User: The target is TonB, an energy transducer from Marinomonas, possibly just one domain of it, and the binder is an antibody Fv.

Target: MAHNKRYPRASRRRNEEGVVSLSFVAHADGSVSDVSITKSSGYKRLDNAVLDMIKRSVPLPVFTKGMVESELRINLPVSFKLSDYR

Starting Fv: VH: EVKLEESGGGLVQPGGSMKLSCATSGFTFSEYNMDWVRQSPEKGLEWVAEINDDPKLYATYYAESVKGRFTISRDDSKRRVYLQMNTLRAEDTGIYYCTGLLESNRAFAYWGQGTLVTVSA VL: DVVMTQTPLSLPVSLGNQASISCRSSQSLLDSDDNTYLHWYLQKPGQSPKLLIYKASNRFSGVPDRFSGSGSGTDFTLKISRVEAEDLGVYFCSQNKHIPHTFGSGTKLEIK

A model of the two together, with the target as the first chain:
């Protein structure tokens, strides 16, 4: 999942930083549902970058054994810091 | 041409629940993030919630004052948006407008006429 | 949260005169794609808000050319070159760069 994070170029040029908190339900088949930005970075462009990251990461790896109907609520902080710029 | 029509408002006691509905026509609904904005004399215009247009996610945002109590949803096949309001408080009283925006301009171009929600003992 | 400050709160004006309304944001509204997500609305008595100006200076469809928007960064102005009776109402600005979206408190245009 983290390898699909992309720091928007326009945000880097304007020194926009922050943490986006995301909540979603992960299902056994790797799909996601009930996606919510629970805490915005304050910058909609960074928030949208996290949504794009989740889209590129679906289907998620299956980690549940033996339970086809298992689902988990995941709370995920995603950080954008200029010191991490690549 | 463009129509947004809210319904479901009314009088409710504190702690109660209510579901607002918005019927839309005359624009490409699937391209819009859809929002609820409320208005009261005390607080003016206040953004409440948004649901994204992307059918793979339909990601949601909430104002801090309603987080955990309100749920926004959409049905693109019916061109409708909904607001489920639980644990209502007096400060939730106001006129609730259905609106939305395109990411390209983020302007609230179209507004419904509003539905009044009154939360009173 | 981005605070939107409108001045004046009330603006009495004679018909045919120019009106000018100010909106100031607590943070820059210039987005990273060079758009300024600052918008103006008019709410006439008994009606819902209607979009007038989007992205600081663009008139929405059907809005008369006597309405113009200007400004950048944090300071924005709406001008009405010749006020008509139909312009009565409350003018709001909004910012939509940042979550939560926020609105100014409004400027009531009063015809003398």
């Amino acid at each position: 999942m983290a390898h699909n994070k992309r720091y928007p170029r326009a945000s880097r040029r304007r020194n926009e930083e922050g943490v986006v908190s995301l909540s979603f339900v992960a299902h056994a088949d790797g799909s996601v549902s009930d996606v919510s930005i629970t805490k915005s970075s304050g910058y909609k462009r960074l928030d949208n970058a996290v949504l794009d990251m989740i889209k590129r990461s679906v289907p998620l790896p299956v980690f549940t054994k033996g339970m086809v109907e298992s689902e988990l609520r995941i709370n995920l902080p995603v950080s954008f810091k200029l010191s991490d710029y690549r | 041409e463009v129509k947004l029509e809210e319904s479901g408002g009314g009088l409710v006691q504190p702690g109660g629940s209510m579901k607002l509905s918005c019927a839309t026509s005359g624009f490409t609904f699937s391209e819009y993030n859809m929002d609820w904005v409320r208005q009261s004399p005390e607080k003016g215009l206040e953004w409440v919630a948004e649901i994204n247009d992307d059918p793979k996610l339909y990601a949601t945002y909430y104002a801090e004052s309603v987080k955990g109590r309100f749920t926004i949803s959409r049905d693109d096949s019916k061109r409708r948006v909904y607001l489920q309001m639980n644990t209502l408080r007096a400060e939730d009283t106001g006129i609730y407008y259905c609106t939305g925006l395109l990411e390209s301009n983020r302007a609230f171009a179209y507004w419904g006429q509003g539905t009044l929600v009154t939360v009173s003992a | 949260d981005v605070v939107m400050t409108q001045t004046p709160l009330s603006l009495p004006v004679s018909l045919g005169n120019q009106a000018s309304i100010s909106c100031r944001s607590s943070q820059s509204l210039l987005d990273s794609d060079d758009n300024t997500y600052l918008h103006w609305y008019l709410q006439k008595p008994g009606q819902s808000p209607k979009l007038l100006i989007y992205k600081a200076s663009n008139r929405f469809s059907g809005v008369p050319d006597r309405f113009s928007g200007s400004g950048s960064g944090t300071d924005f102005t709406l001008k009405i070159s010749r006020v008509e009776a139909e312009d009565l109402g409350v003018y709001f600005c909004s910012q939509n760069k940042h979550i939560p979206h926020t609105f100014g408190s409004g400027t009531k245009l009063e015809i003398k």

Where is the site?

Expert: It spans the target's Arg14 and Glu16, a strand and loop from Val35 to Tyr43, and helical residues from Lys44 to Lys55. Numbering is sequential along each chain, and antibody residues are marked VH or VL. All structures and binding effects here are computed, not measured.

User: What does VL D31Q/S32E/D34A/H98L do?

Expert: It is predicted to destabilize the complex greatly. Originally, VL Asp31 and Asp34 form salt bridges with target Arg45 and Arg14, respectively, while VL Ser32 hydrogen-bonds to Arg45 and VL His98 to the Gly42 backbone. The variant cannot be placed reliably, so losing these polar contacts is only a plausible cause.

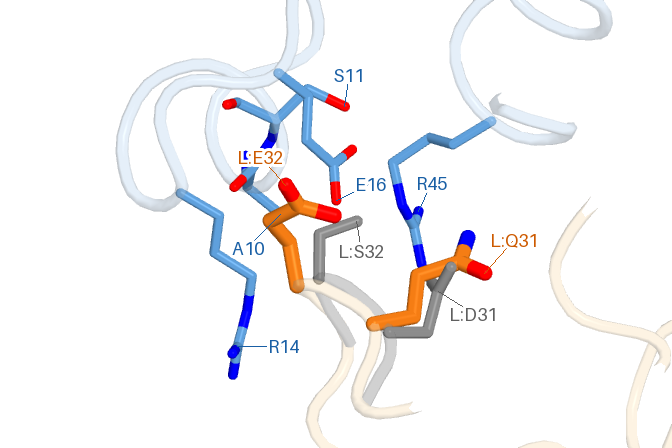
VL S32E/D31Q overlaid on the earlier pose near target Arg14, Glu16 and Arg45, with old side chains gray, new ones orange and target residues blue. Only one of the repeated predictions is pictured each time, with dashes for its possible hydrogen bonds; the text follows the consensus of the predictions, so the two can differ.

User: And VH L57I/L101S with VL L30V/H98Y?

Expert: Predicted affinity decreases. VH Leu57 normally rests against target Leu51 and Lys55, and VL His98 against Gly42 and Tyr43; the other positions make little contact. The new pose is too uncertain to single out a mutation.

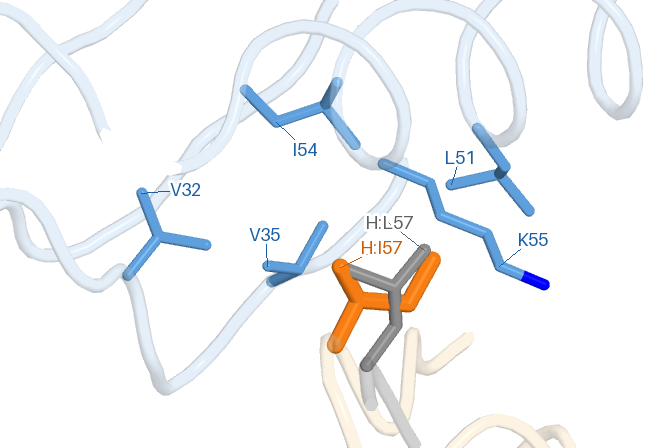
VH L57I near target Val35, Leu51, Ile54 and Lys55.

User: What about VL D33Q alone?

Expert: The Fv is predicted to bind far more weakly. VL Asp33, in CDR-L1, forms a salt bridge with target Arg45, which neutral glutamine cannot do. That suggests the charge matters, though the variant has no dependable pose.

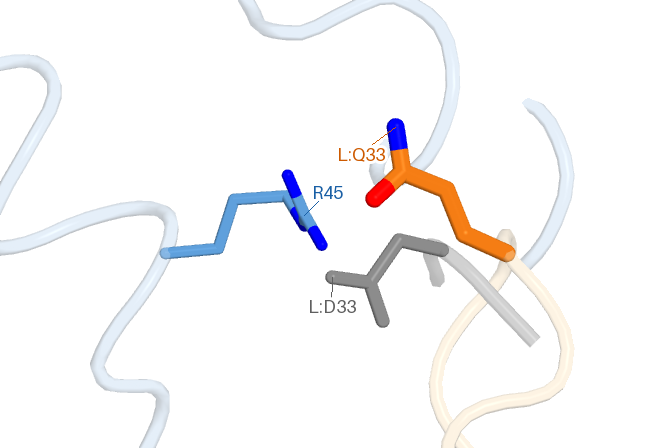
VL D33Q overlaid on the earlier pose beside target Arg45.

User: How does VH E31K/D54K/K56H/F108L fare?

Expert: Predicted affinity increases, making this the baseline. In CDR-H2, VH Lys54 gives up the aspartate's salt bridge to target Lys55, and VH His56 meets Asn48 where the lysine met Lys55. The VH Pro55 backbone now hydrogen-bonds to target Lys55, and VH Leu57 reaches Val35. The other mutated positions make no lasting contact. The loop may fit better, but no mutation can take sole credit.

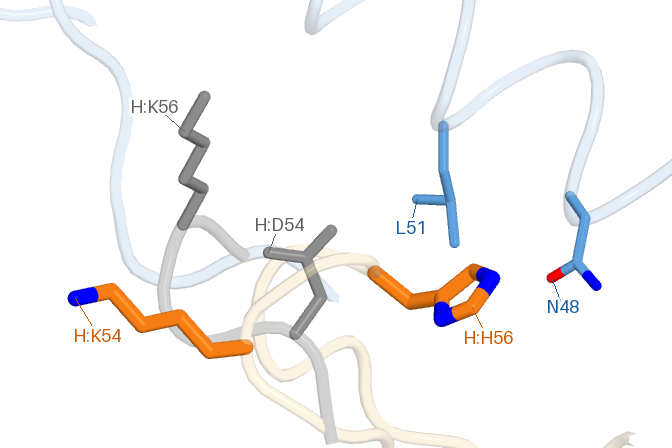
VH K56H/D54K near target Asn48 and Leu51, with the old binder overlaid on the new pose.

User: What happens with VH R106D?

Expert: This step is predicted to destabilize the complex severely. VH Arg106, in CDR-H3, lies against target Lys44 despite the positive Arg45 nearby. The shorter aspartate only grazes Lys44, and VH Glu50 loses its salt bridge to that lysine. Reach appears to outweigh charge here.

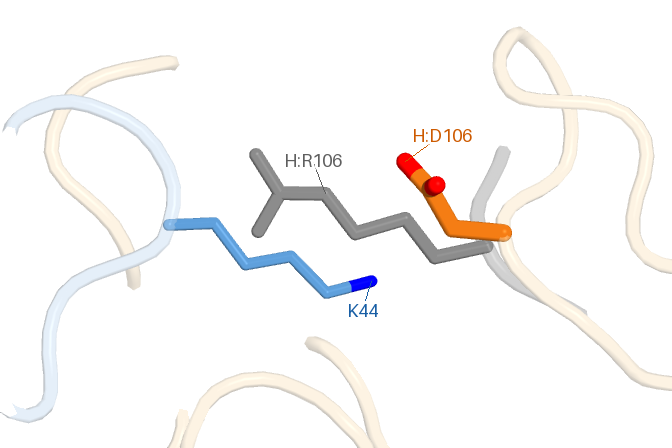
VH R106D beside target Lys44.

User: And VH L57M/R106G with VL L30F/D31S?

Expert: Predicted affinity falls sharply. VH Met57 loses leucine's contact with target Leu51, VH Gly106 leaves Lys44, and VL Phe30 only brushes Arg14. The salt bridges from VL Asp31 and Asp33 to Arg45 also disappear. Any of these losses could contribute.

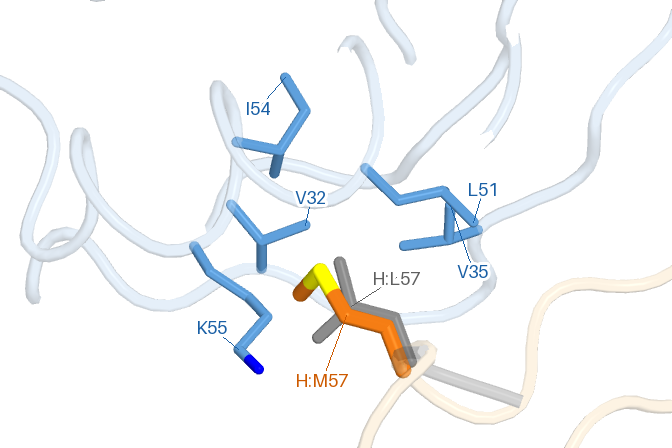
VH L57M near target Val35, Leu51, Ile54 and Lys55.

User: What does VL N35D/I99P do?

Expert: The pair is predicted to bind much more weakly. VL Ile99, in CDR-L3, touches target Ser40 and Lys44, while VL Asn35 has no stable contact. With no trustworthy new pose, the cause remains open.

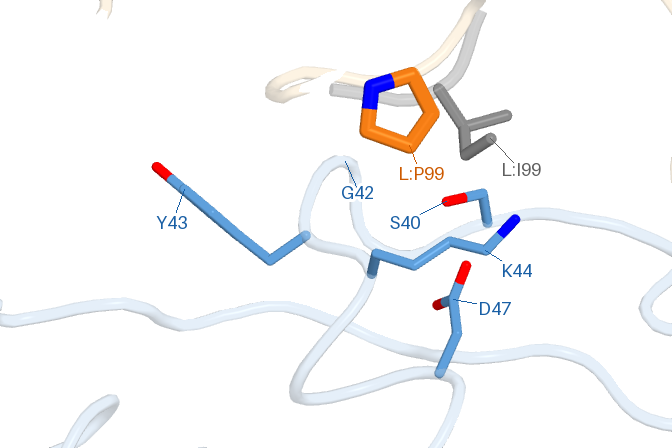
VL I99P near target Ser40, Tyr43 and Lys44.

User: How about VH D53T/H56K/N105L with VL H98Y?

Expert: Predicted affinity drops steeply. The step replaces VH His56, which touches target Asn48, and VL His98, which hydrogen-bonds to the Gly42 backbone; the other positions lack regular contacts. The resulting pose is unreliable. Every substitution of VL His98 so far accompanies a loss, but always alongside other mutations.

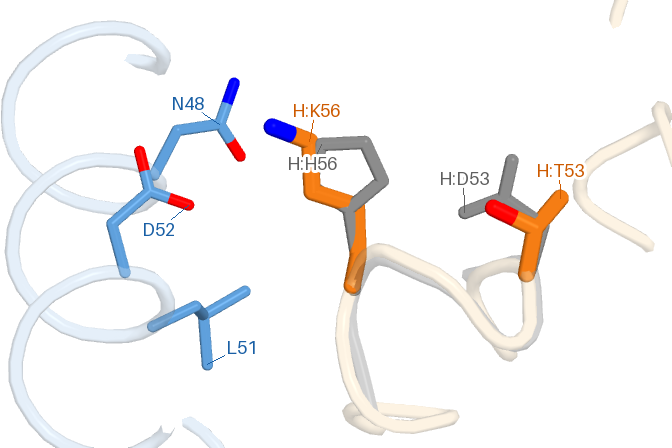
VH H56K/D53T near target Asn48, Leu51 and Asp52.

User: And VL P100M?

Expert: It is predicted to stabilize the complex and joins the baseline. Neither residue holds a contact with the target, so the effect is probably indirect, perhaps through freeing the CDR-L3 backbone. Elsewhere, VH Glu103 settles against target Lys44 and VL Ser32 gains a backbone hydrogen bond to Arg14, although VH Tyr61 loses some contact.

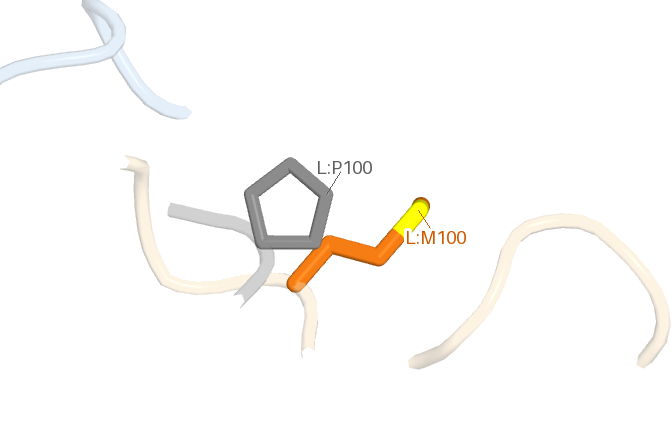
VL P100M, with no target residue close enough to be drawn.

User: What comes of VH H56L/N105T with VL D33E/N35D?

Expert: This variant is predicted to bind more weakly. VH Leu56 sits closer to target Asn48 and Leu51 than histidine does, but VL Glu33 loses the aspartate's now faint contact with Arg14 and Arg45. The other mutated positions stay clear of the target. VL Ser32 also loses its bond to Arg14, so a disturbed CDR-L1 may be the cost.

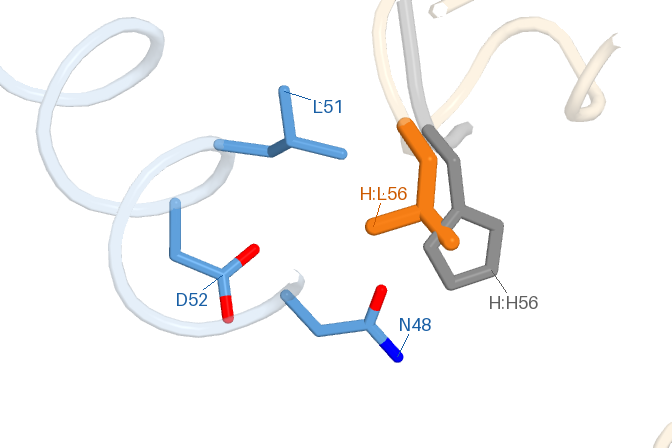
VH H56L near target Asn48, Leu51 and Asp52.

User: What about VH P55K with VL I99P?

Expert: Predicted affinity rises, and both mutations are carried forward. VH Lys55 keeps the backbone hydrogen bond to target Lys55. VL Pro99 touches Ser40 where isoleucine touched Lys44, and VL His98 trades its Gly42 bond for hydrogen bonds to Ser40 and Asp47. The earlier loss with I99P may therefore reflect its partner, VL N35D, or the proline then at VL position 100.

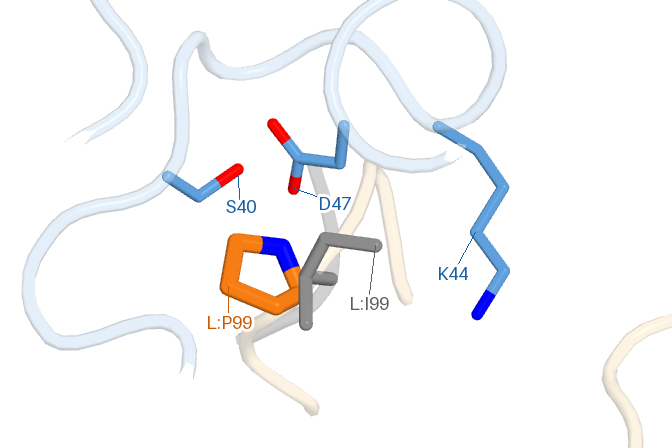
VL I99P near target Ser40, Lys44 and Asp47.

User: And VH K55P/H56L with VL D33E/M100P?

Expert: The combination is predicted to destabilize the complex. VH Pro55 keeps the backbone bond, VH Leu56 adds contact with target Leu51, and VL Glu33 only skims Arg14. However, VH Glu50 loses its salt bridge to Lys44, and VH Tyr61 its hydrogen bond to Asp47. VL Pro100 makes no contact, but restoring it may undo the earlier gain.

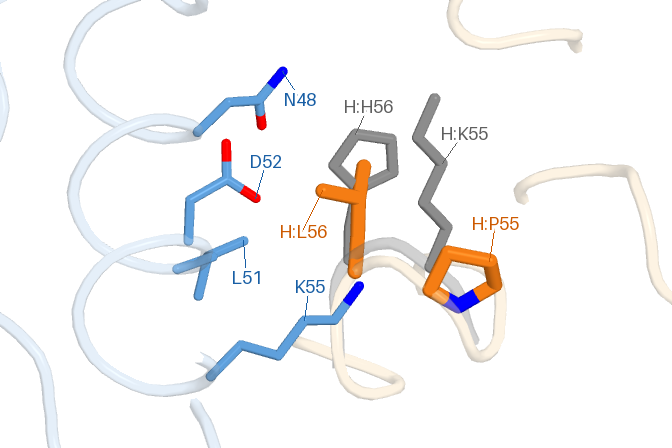
VH H56L/K55P near target Asn48, Leu51 and Lys55.

User: How does VH L57W with VL D34Q do?

Expert: Predicted affinity decreases greatly. VH Trp57 keeps leucine's partners, reaches target Val58 and hydrogen-bonds to the Leu51 backbone. Yet VH Thr60 loses a bond to the Val35 backbone, and VL Gln34 gives up the salt bridge to Arg14. The bulky ring, the lost charge or both could be responsible.

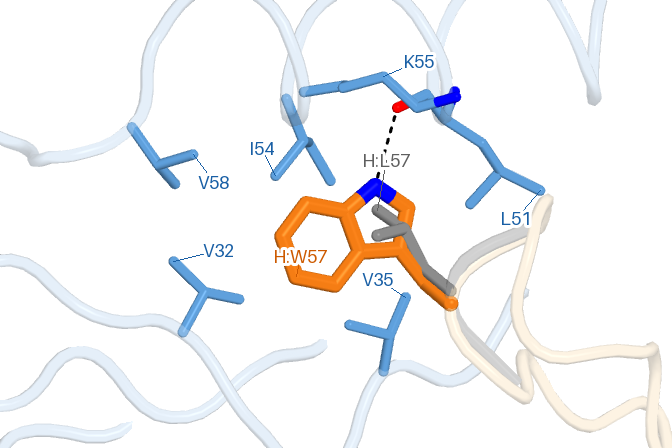
VH L57W near target Val35, Leu51, Ile54, Lys55 and Val58.

User: What does VH T28S/S30N/Y58H with VL Y37S do?

Expert: It is predicted to bind more tightly and becomes the baseline. VH position 58 grazes target Val35 before and after, and the others have no persistent contact, so direct contacts do not explain the gain. A CDR-L1 shift may help: VL Asp33 now forms salt bridges with Arg14 and Arg45, while VL Asp34 releases Arg14 and VL Asp31 no longer sits near the like-charged Glu16.

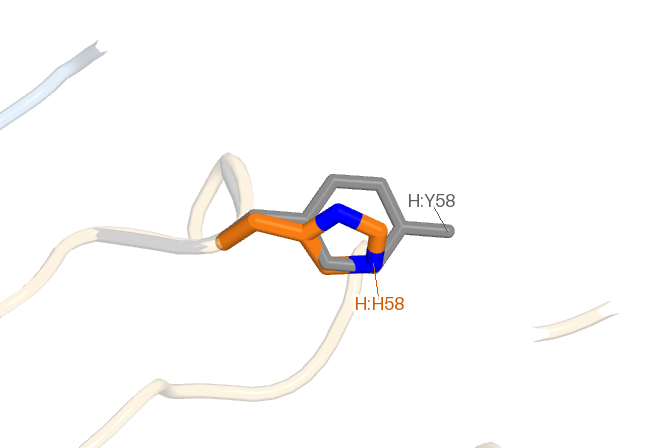
VH Y58H, with no target residue close enough to be drawn.

User: And VH N33R/E103F with VL D33L/P99A?

Expert: Predicted affinity suffers a large decrease, and the pose is uncertain. The step removes the salt bridges of VH Glu103 to target Lys44 and of VL Asp33 to Arg14 and Arg45. It also puts an arginine near Lys44 and replaces the proline touching Ser40. Poorer charge matching is a likely explanation.

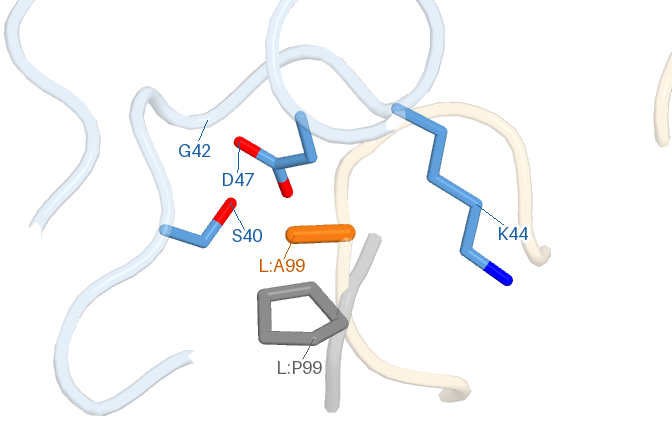
VL P99A near target Ser40, Lys44 and Asp47.

User: What about VH N33D/L101S?

Expert: Predicted affinity is essentially unchanged, so the baseline stays. VH Asp33 forms a salt bridge with target Lys44, which asparagine hardly reaches, but VH Glu103 loses its own. VH position 101 stays out of contact. The lysine seems simply to swap partners.

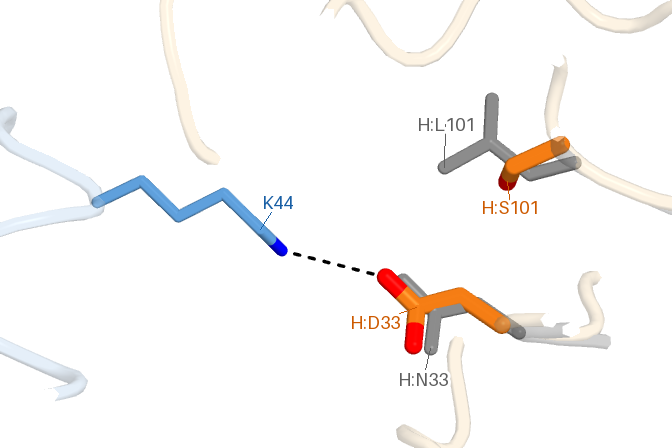
VH N33D/L101S near target Lys44.

User: Which design is best overall?

Expert: The one carrying VH T28S/S30N/E31K/D54K/P55K/K56H/Y58H/F108L and VL Y37S/I99P/P100M. It is predicted to bind far more tightly than the start, with a confidently modelled interface.

Its sequence: VH: EVKLEESGGGLVQPGGSMKLSCATSGFSFNKYNMDWVRQSPEKGLEWVAEINDKKHLHATYYAESVKGRFTISRDDSKRRVYLQMNTLRAEDTGIYYCTGLLESNRALAYWGQGTLVTVSA VL: DVVMTQTPLSLPVSLGNQASISCRSSQSLLDSDDNTSLHWYLQKPGQSPKLLIYKASNRFSGVPDRFSGSGSGTDFTLKISRVEAEDLGVYFCSQNKHPMHTFGSGTKLEIK

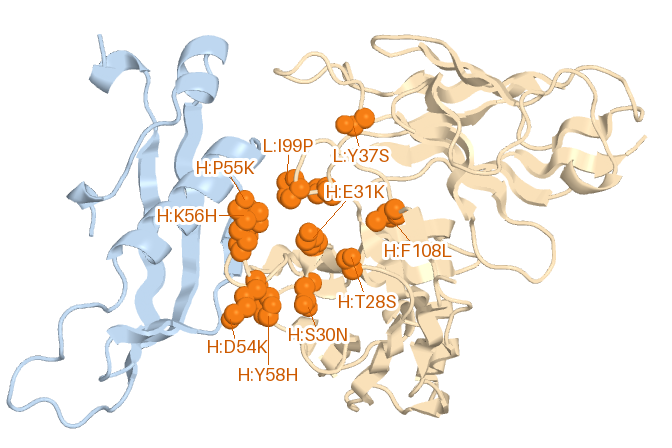
The whole final complex, with the target pale blue, the binder pale orange and side chains that differ from the start as orange spheres.

User: What does this target want from a binder?

Expert: The predictions favor acidic partners for its basic residues: VL Asp33 for Arg14 and Arg45, and VH Glu103 for Lys44. Hydrophobic VH Leu57 covers target Val35, Leu51 and Ile54, with VH His56 against Asn48. Framework VH Thr60 pairs with the target backbone at Val35 and Ile37. Hydrogen-bonding side chains serve elsewhere: VH Tyr61 and VL His98 for Asp47, VL Ser32 for Glu16, and VH Lys67 for the Thr38 backbone. In CDR-L3, methionine is favored over proline at VL position 100.

The clearest things to avoid are neutralizing VL Asp33 and changing VH Arg106 to aspartate. Replacing VH Leu57 or VL His98 also looks unfavorable, though only in combinations. An extra acid near target Lys44 brings no evident predicted gain.